Our target is a nucleotidyltransferase from Verrucomicrobiota, possibly just one domain of it: MKNKHTILQIIRGIEPEIRDFGVANLWMFGSAARDETIIHDVDFLVEFVDRPSFMAFMNLKFFLEEKIGMPVDLFTKQSCPDRFMRRIKSDLLHVA

We start from this antibody Fv: VH: EVQLVESGGGLVQPGGSLRLSCAASGFEDNDGVVHWVRQAPGKGLEWVAYIVLGSGSTSYADSVKGRFTISADTSKNTAYLQMNSLRAEDTAVYYCARLGDYGAYPTDYWGQGTLVTVSS VL: DIQMTQSPSSLSASVGDRVTITCRASQSVSSRVAWYQQKPGKAPKLLIYSKISDLSGVPSRFSGSRSGTDFTLTISSLQPEDFATYYCQQEYSYSFELTFGQGTKVEIK

Modelled complex:
Amino acid sequence: MKNKHTILQIIRGIEPEIRDFGVANLWMFGSAARDETIIHDVDFLVEFVDRPSFMAFMNLKFFLEEKIGMPVDLFTKQSCPDRFMRRIKSDLLHVA
Amino acid sequence: EVQLVESGGGLVQPGGSLRLSCAASGFEDNDGVVHWVRQAPGKGLEWVAYIVLGSGSTSYADSVKGRFTISADTSKNTAYLQMNSLRAEDTAVYYCARLGDYGAYPTDYWGQGTLVTVSS
Amino acid sequence: DIQMTQSPSSLSASVGDRVTITCRASQSVSSRVAWYQQKPGKAPKLLIYSKISDLSGVPSRFSGSRSGTDFTLTISSLQPEDFATYYCQQEYSYSFELTFGQGTKVEIK
């Protein structure tokens, strides 16, 4: 398993590829963003420049999983309900 | 409102064929993954096949490979399951579902199910 | 191949009881785990997806948790309308293939 610092280094190294997926902004949240002792997966909130196709979204998720070597949960900012956004807001860490 | 409606179920003899349809309405785009999931009487849920809308990529459970073919006509918002060489163990309620459409926030869509009975 | 072993296969409990249902994945997986409720004659309904337990229309008494390859659905205070069969489900990495657990039938005493 990787820690927060290592995950952030990986994301920094792949930022150009992330942009190639049409990503405007990427945030990490949850246990990884809080740097918990045990991190089973990495949670991201993504904002795209333009609405992606389903496969464009899923290919970003698969790409992040491959590079980080950990399970990824990926959520679009544009479609999350307000109650979910309020719940994660204190955890959000802008990473790209 | 989003809706999935299955049709095409019925009684068929072993070795026969049947084509199921899954008509979709109310989706904002014709994108995502359509699944077929079946449930034999008194039994649990069994995944059967998927098709990725757009790319046309497919996959099948081992129990149906070579006998069933999933397809889609995006101009009609309809997915199909062609079932050939039917066996008694294929008797089930067949559901179509959109389960891989979780790109924003998790939501599941299921049809009402259509019964396929394979019997002499 | 990933197998989901669900236990118990059935249980009986009283209204107000805390009920737990467990799914064990055969290996550590990167895929999401979901929990479904199915009432007789009806299609399944999503209760829990991955770590998300606040899905619209789902009572707060339903929650999910994970420890390694063990995934648990908890009903904190069983209600009469919770009589149903529950399924866990997960998908393979880099694919949309699904695997369901065998199901757990919950009966109210």

Residues are numbered sequentially along each chain. All the structures and binding outcomes here come from computation, and none has been measured.

Let's look at the site. The target offers a helical, hydrophobic face of F54, M55, M58 and F62, and another nonpolar patch at F75, P81 and F84. There are charges too: light-chain K51 pairs with target D41, D43 and D73, and light-chain D54 with target R83 and R87. We compare each variant with the best design so far, which I call the template.

We begin with G to D at heavy-chain position 32, in CDR-H1, where the glycine just grazes target F54. The variant is predicted to bind worse, so glycine stays. Aspartate makes no more contact than glycine does, and may bring an unpaired charge near the ring or strain the loop.

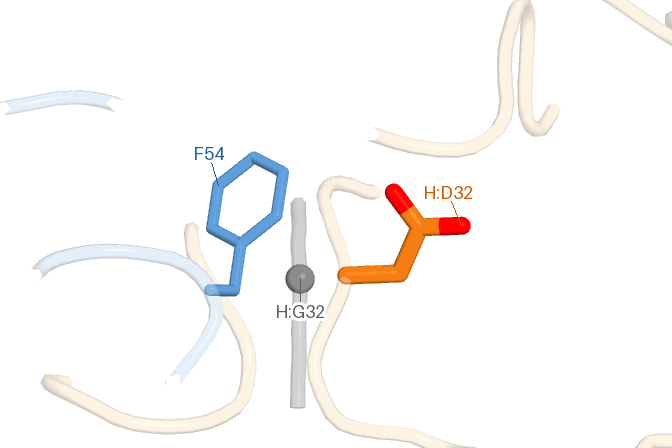
G to D at heavy-chain position 32 beside target F54, with the old residue gray, the new one orange and the target blue. Each close-up shows one of several predicted models, with close polar atoms joined by dashes; only those that persist from model to model count as bonds in the text.

Next is D to E at heavy-chain position 101, in CDR-H3, also at the edge of target F54. Predicted binding hardly moves, and we keep aspartate. The longer side chain carries the same charge and finds no steady partner.

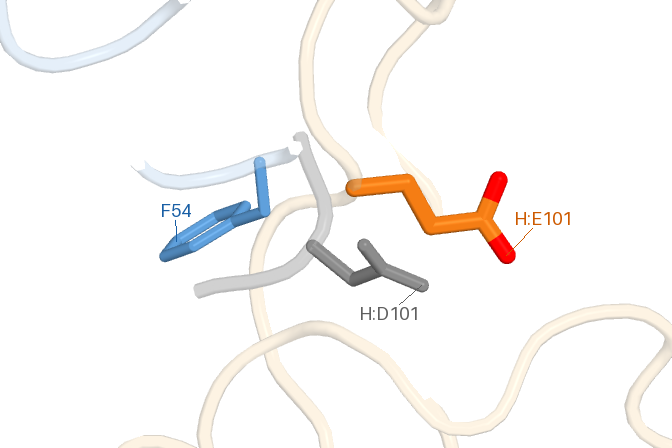
D to E at heavy-chain position 101, with target F54.

In CDR-L3, take Y to R at light-chain position 94, where the tyrosine rests against target F62. This variant is predicted to bind better and becomes the template. Arginine lies against F62 too, so that contact doesn't explain the gain. Attraction to the nearby target E65 and E66 is plausible, although no salt bridge appears.

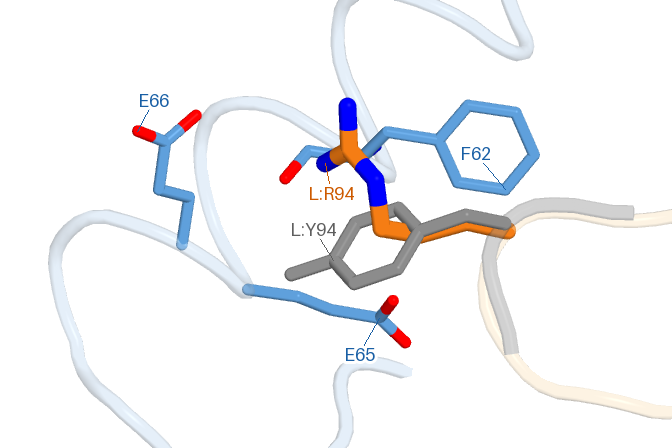
Y to R at light-chain position 94, with target F62, E65 and E66.

Back in CDR-H3, we have A to G at heavy-chain position 104. The alanine only brushes target T76 and S79. With glycine the design is predicted to bind better, and we carry it forward. Its backbone hydrogen-bonds to the backbone of target L74, while hydrogen bonds from heavy-chain G103 to target T76 and from light-chain S50 to target D73 drop out. Losing the methyl group probably lets the loop settle differently against the target's strand.

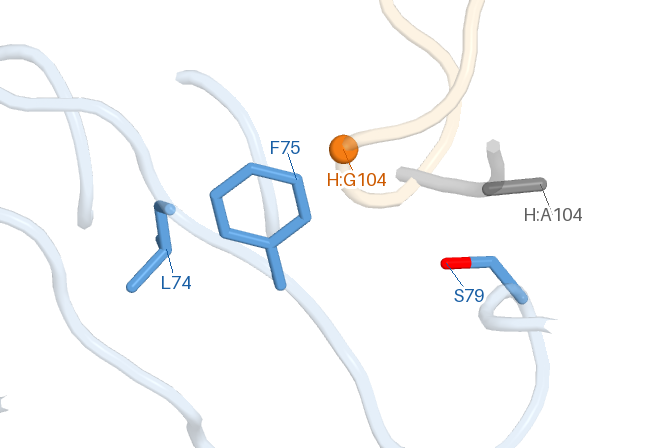
A to G at heavy-chain position 104, the old binder overlaid on the new pose, with target L74, F75 and S79.

What about V to I at heavy-chain position 33? This CDR-H1 valine sits against target F54. The variant is predicted to bind about as well, so valine remains. Isoleucine touches the same ring, and new contacts from heavy-chain Y102 and Y105 to target R51 and S79, respectively, bring no evident benefit.

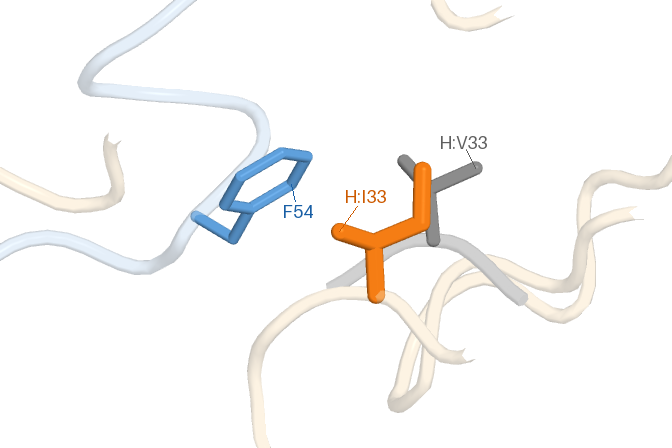
V to I at heavy-chain position 33, with target F54.

In the same loop comes D to E at heavy-chain position 31. The aspartate leans on target F54 and hydrogen-bonds to its backbone. The prediction is essentially unchanged, and the template stands. Glutamate preserves both interactions and also reaches target S53, suggesting that either acid can do this job.

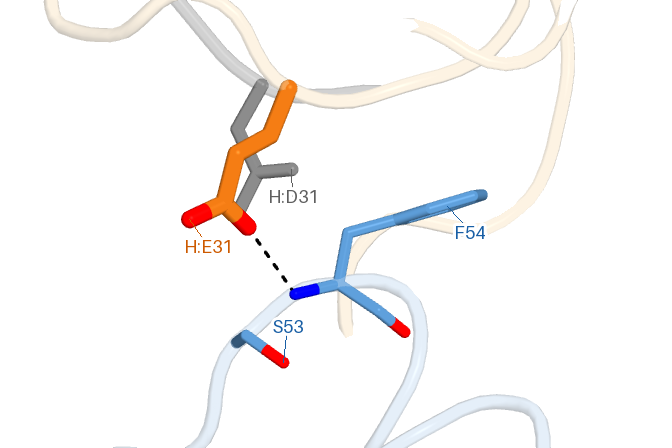
D to E at heavy-chain position 31, with target S53 and F54.

Now consider Y to F at heavy-chain position 105, in CDR-H3, where the tyrosine nestles among target F75, C80, P81 and F84. The variant is predicted to bind better, so phenylalanine joins the template. It keeps those neighbors and adds target S79. Elsewhere, heavy-chain D101 meets target M58, and light-chain I52 leaves target F75. This largely nonpolar patch likely prefers a ring with no hydroxyl to strip of water.

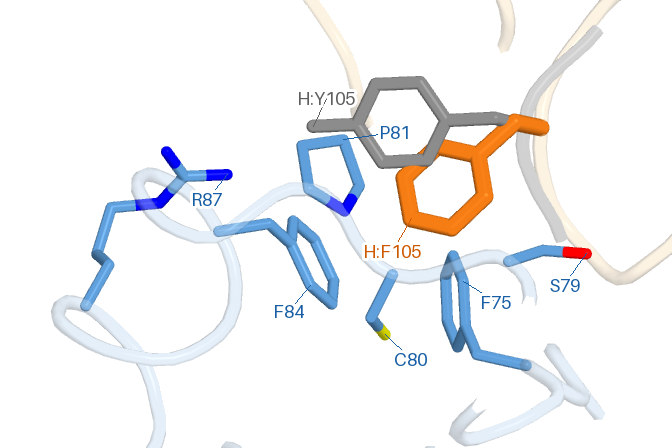
Y to F at heavy-chain position 105, with target F75, S79, C80, P81, F84 and R87.

The next variant has two heavy-chain substitutions: S to Q at position 55, in CDR-H2, and G to Q at position 103, in CDR-H3. The serine scarcely reaches target M55, while the glycine, in this template, shares a backbone-to-backbone hydrogen bond with target T76. The combination is predicted to bind better, and both go forward.

Heavy-chain Q55 now lies against target M55. Heavy-chain Q103 keeps the backbone bond, rests on target T76 and adds hydrogen bonds to T76 and S79, while heavy-chain D101 loses target M58. Glutamine's reach and polar tip could help, but we can't divide the credit between the positions.

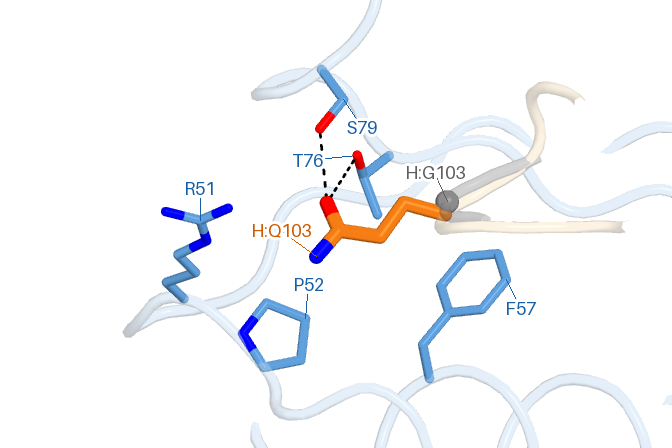
G to Q at heavy-chain position 103, with target R51, P52, F57, T76 and S79.

We return to heavy-chain position 101 for D to G. By now, the aspartate forms a salt bridge with target K61. Predicted binding is much the same, and aspartate stays. Glycine gives up the bridge and merely skims target F54, while light-chain K51 gains packing against target D43. Perhaps the bridge contributes little overall.

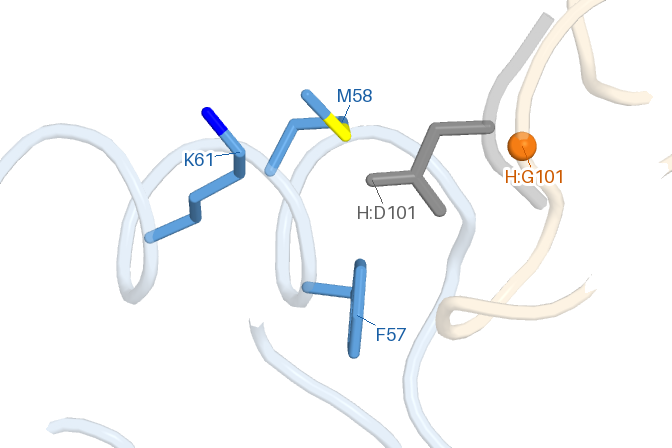
D to G at heavy-chain position 101, with target F57, M58 and K61.

Then we have F to W at heavy-chain position 105, where the ring contacts target F75, S79, C80, P81 and F84. This one is predicted to bind no better or worse, so we keep phenylalanine. Tryptophan touches the same residues, light-chain I52 regains target F75, and heavy-chain Q103 rearranges its hydrogen bonds and loses its packing on target T76. The patch seems to accept a larger ring without rewarding it.

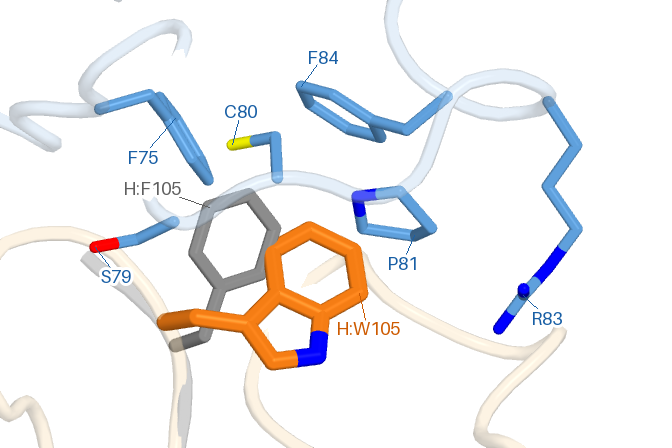
F to W at heavy-chain position 105, with target F75, S79, C80, P81, R83 and F84.

Here is R to Y at light-chain position 94, restoring the starting residue. The arginine currently hydrogen-bonds to the backbone of target F62. The reversal is predicted to bind worse, and arginine stays. Tyrosine rests against F62 without that bond. Arginine is thus favored in two backgrounds, but the bond shows up in only one, so its charge may also matter.

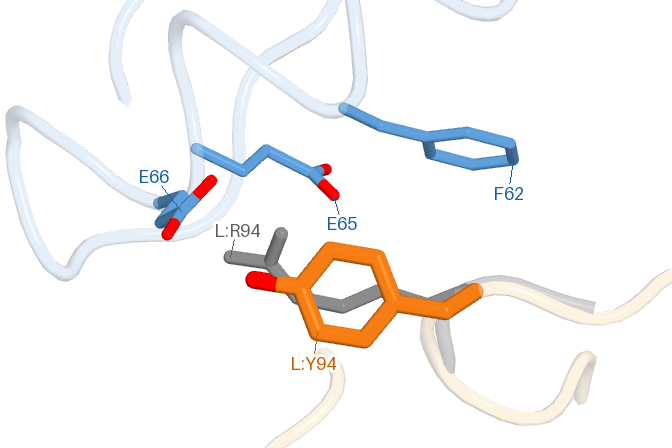
R to Y at light-chain position 94, with target F62, E65 and E66.

Another pair combines Y to S at heavy-chain position 102, in CDR-H3, with S to D at light-chain position 50, in CDR-L2. The tyrosine lies against target F54, and the serine lightly touches target D73. Predicted binding comes out about level, and neither is kept. Heavy-chain S102 has no stable contact, and light-chain D50 puts a negative charge near target D73. There may be compensation, since heavy-chain D101 regains target M58 and light-chain R32 no longer sits near the like-charged target K61.

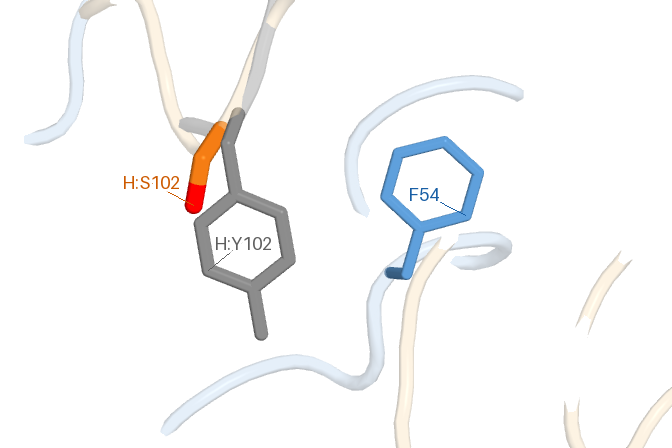
Y to S at heavy-chain position 102, with target F54.

Now try D to Y at heavy-chain position 101, replacing the salt-bridge partner of target K61. The variant is predicted to bind worse and is set aside. Yet tyrosine contacts target F57, M58 and K61 and hydrogen-bonds to the backbone of target L74. The missing bridge is an unlikely explanation, because glycine is tolerated. More probably the bulk disturbs its neighbors: heavy-chain V52 and Y102 both come off target F54, and heavy-chain Q103 trades its backbone pairing with target T76 for other hydrogen bonds.

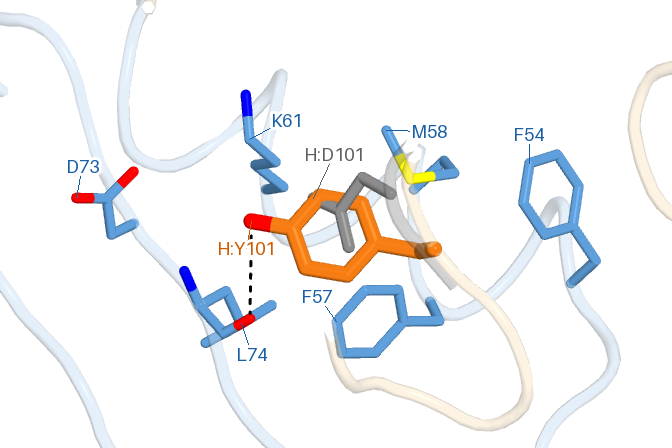
D to Y at heavy-chain position 101, with target F54, F57, M58, K61, D73 and L74.

In CDR-L3, we take F to H at light-chain position 96. The phenylalanine spans target F54, M55, M58 and F62. The variant is predicted to bind similarly, leaving the template as it is. Histidine retains only the F54 contact, and the contacts don't explain why that costs so little.

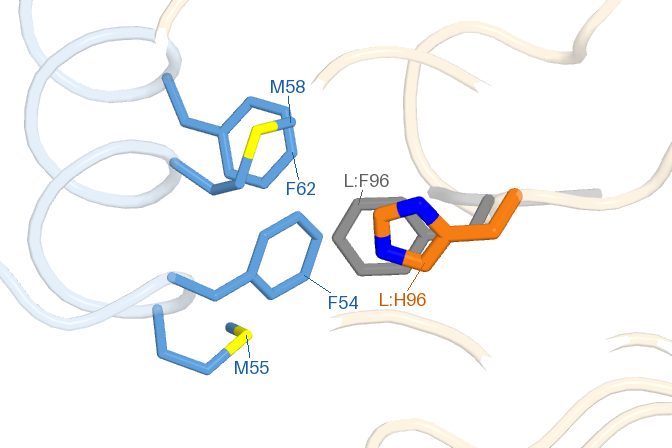
F to H at light-chain position 96, with target F54, M55, M58 and F62.

Consider D to G at heavy-chain position 31, where aspartate touches target F54 and bonds to its backbone. With glycine the design is predicted to bind worse, so aspartate remains. Glycine hardly reaches F54, heavy-chain D29 loses its salt bridge with target R51, and CDR-H3 shifts its contacts along the strand. Since glutamate is tolerated, the likely need is a side chain that can accept that hydrogen bond.

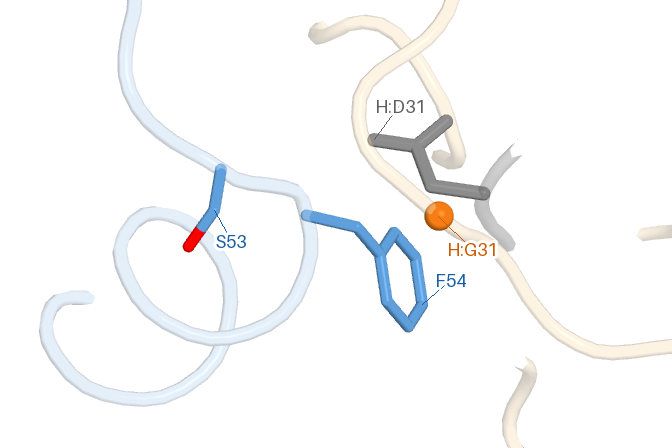
D to G at heavy-chain position 31, with target S53 and F54.

The best design overall carries heavy-chain Q55, Q103, G104 and F105, plus light-chain R94. It is predicted to bind far better than the start, with a confidently modelled interface.

Here is its sequence: VH: EVQLVESGGGLVQPGGSLRLSCAASGFEDNDGVVHWVRQAPGKGLEWVAYIVLGQGSTSYADSVKGRFTISADTSKNTAYLQMNSLRAEDTAVYYCARLGDYQGFPTDYWGQGTLVTVSS VL: DIQMTQSPSSLSASVGDRVTITCRASQSVSSRVAWYQQKPGKAPKLLIYSKISDLSGVPSRFSGSRSGTDFTLTISSLQPEDFATYYCQQEYSRSFELTFGQGTKVEIK

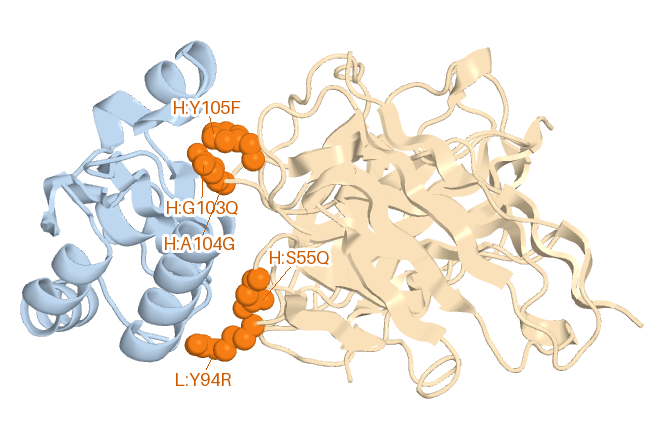
The final complex, with the target pale blue, the binder pale orange and side chains that differ from the start as orange spheres.

So what does this target want? Along its strand and neighboring nonpolar patch, the predictions favor glycine at heavy-chain position 104 and an aromatic ring without a hydroxyl at 105. They favor glutamines at heavy-chain positions 55 and 103, tested only together. At the helical face, they favor an acidic hydrogen-bond acceptor at heavy-chain position 31 and arginine at light-chain position 94.

Heavy-chain V33, V52 and Y102 and light-chain F96 cover target F54, with some tolerance for substitution. Light-chain K51 and D54 match the target's charges, though neither is varied here. The predictions argue against aspartate at heavy-chain position 32, glycine at 31 and bulky tyrosine at 101, where extra contacts appear to come at the neighbors' expense.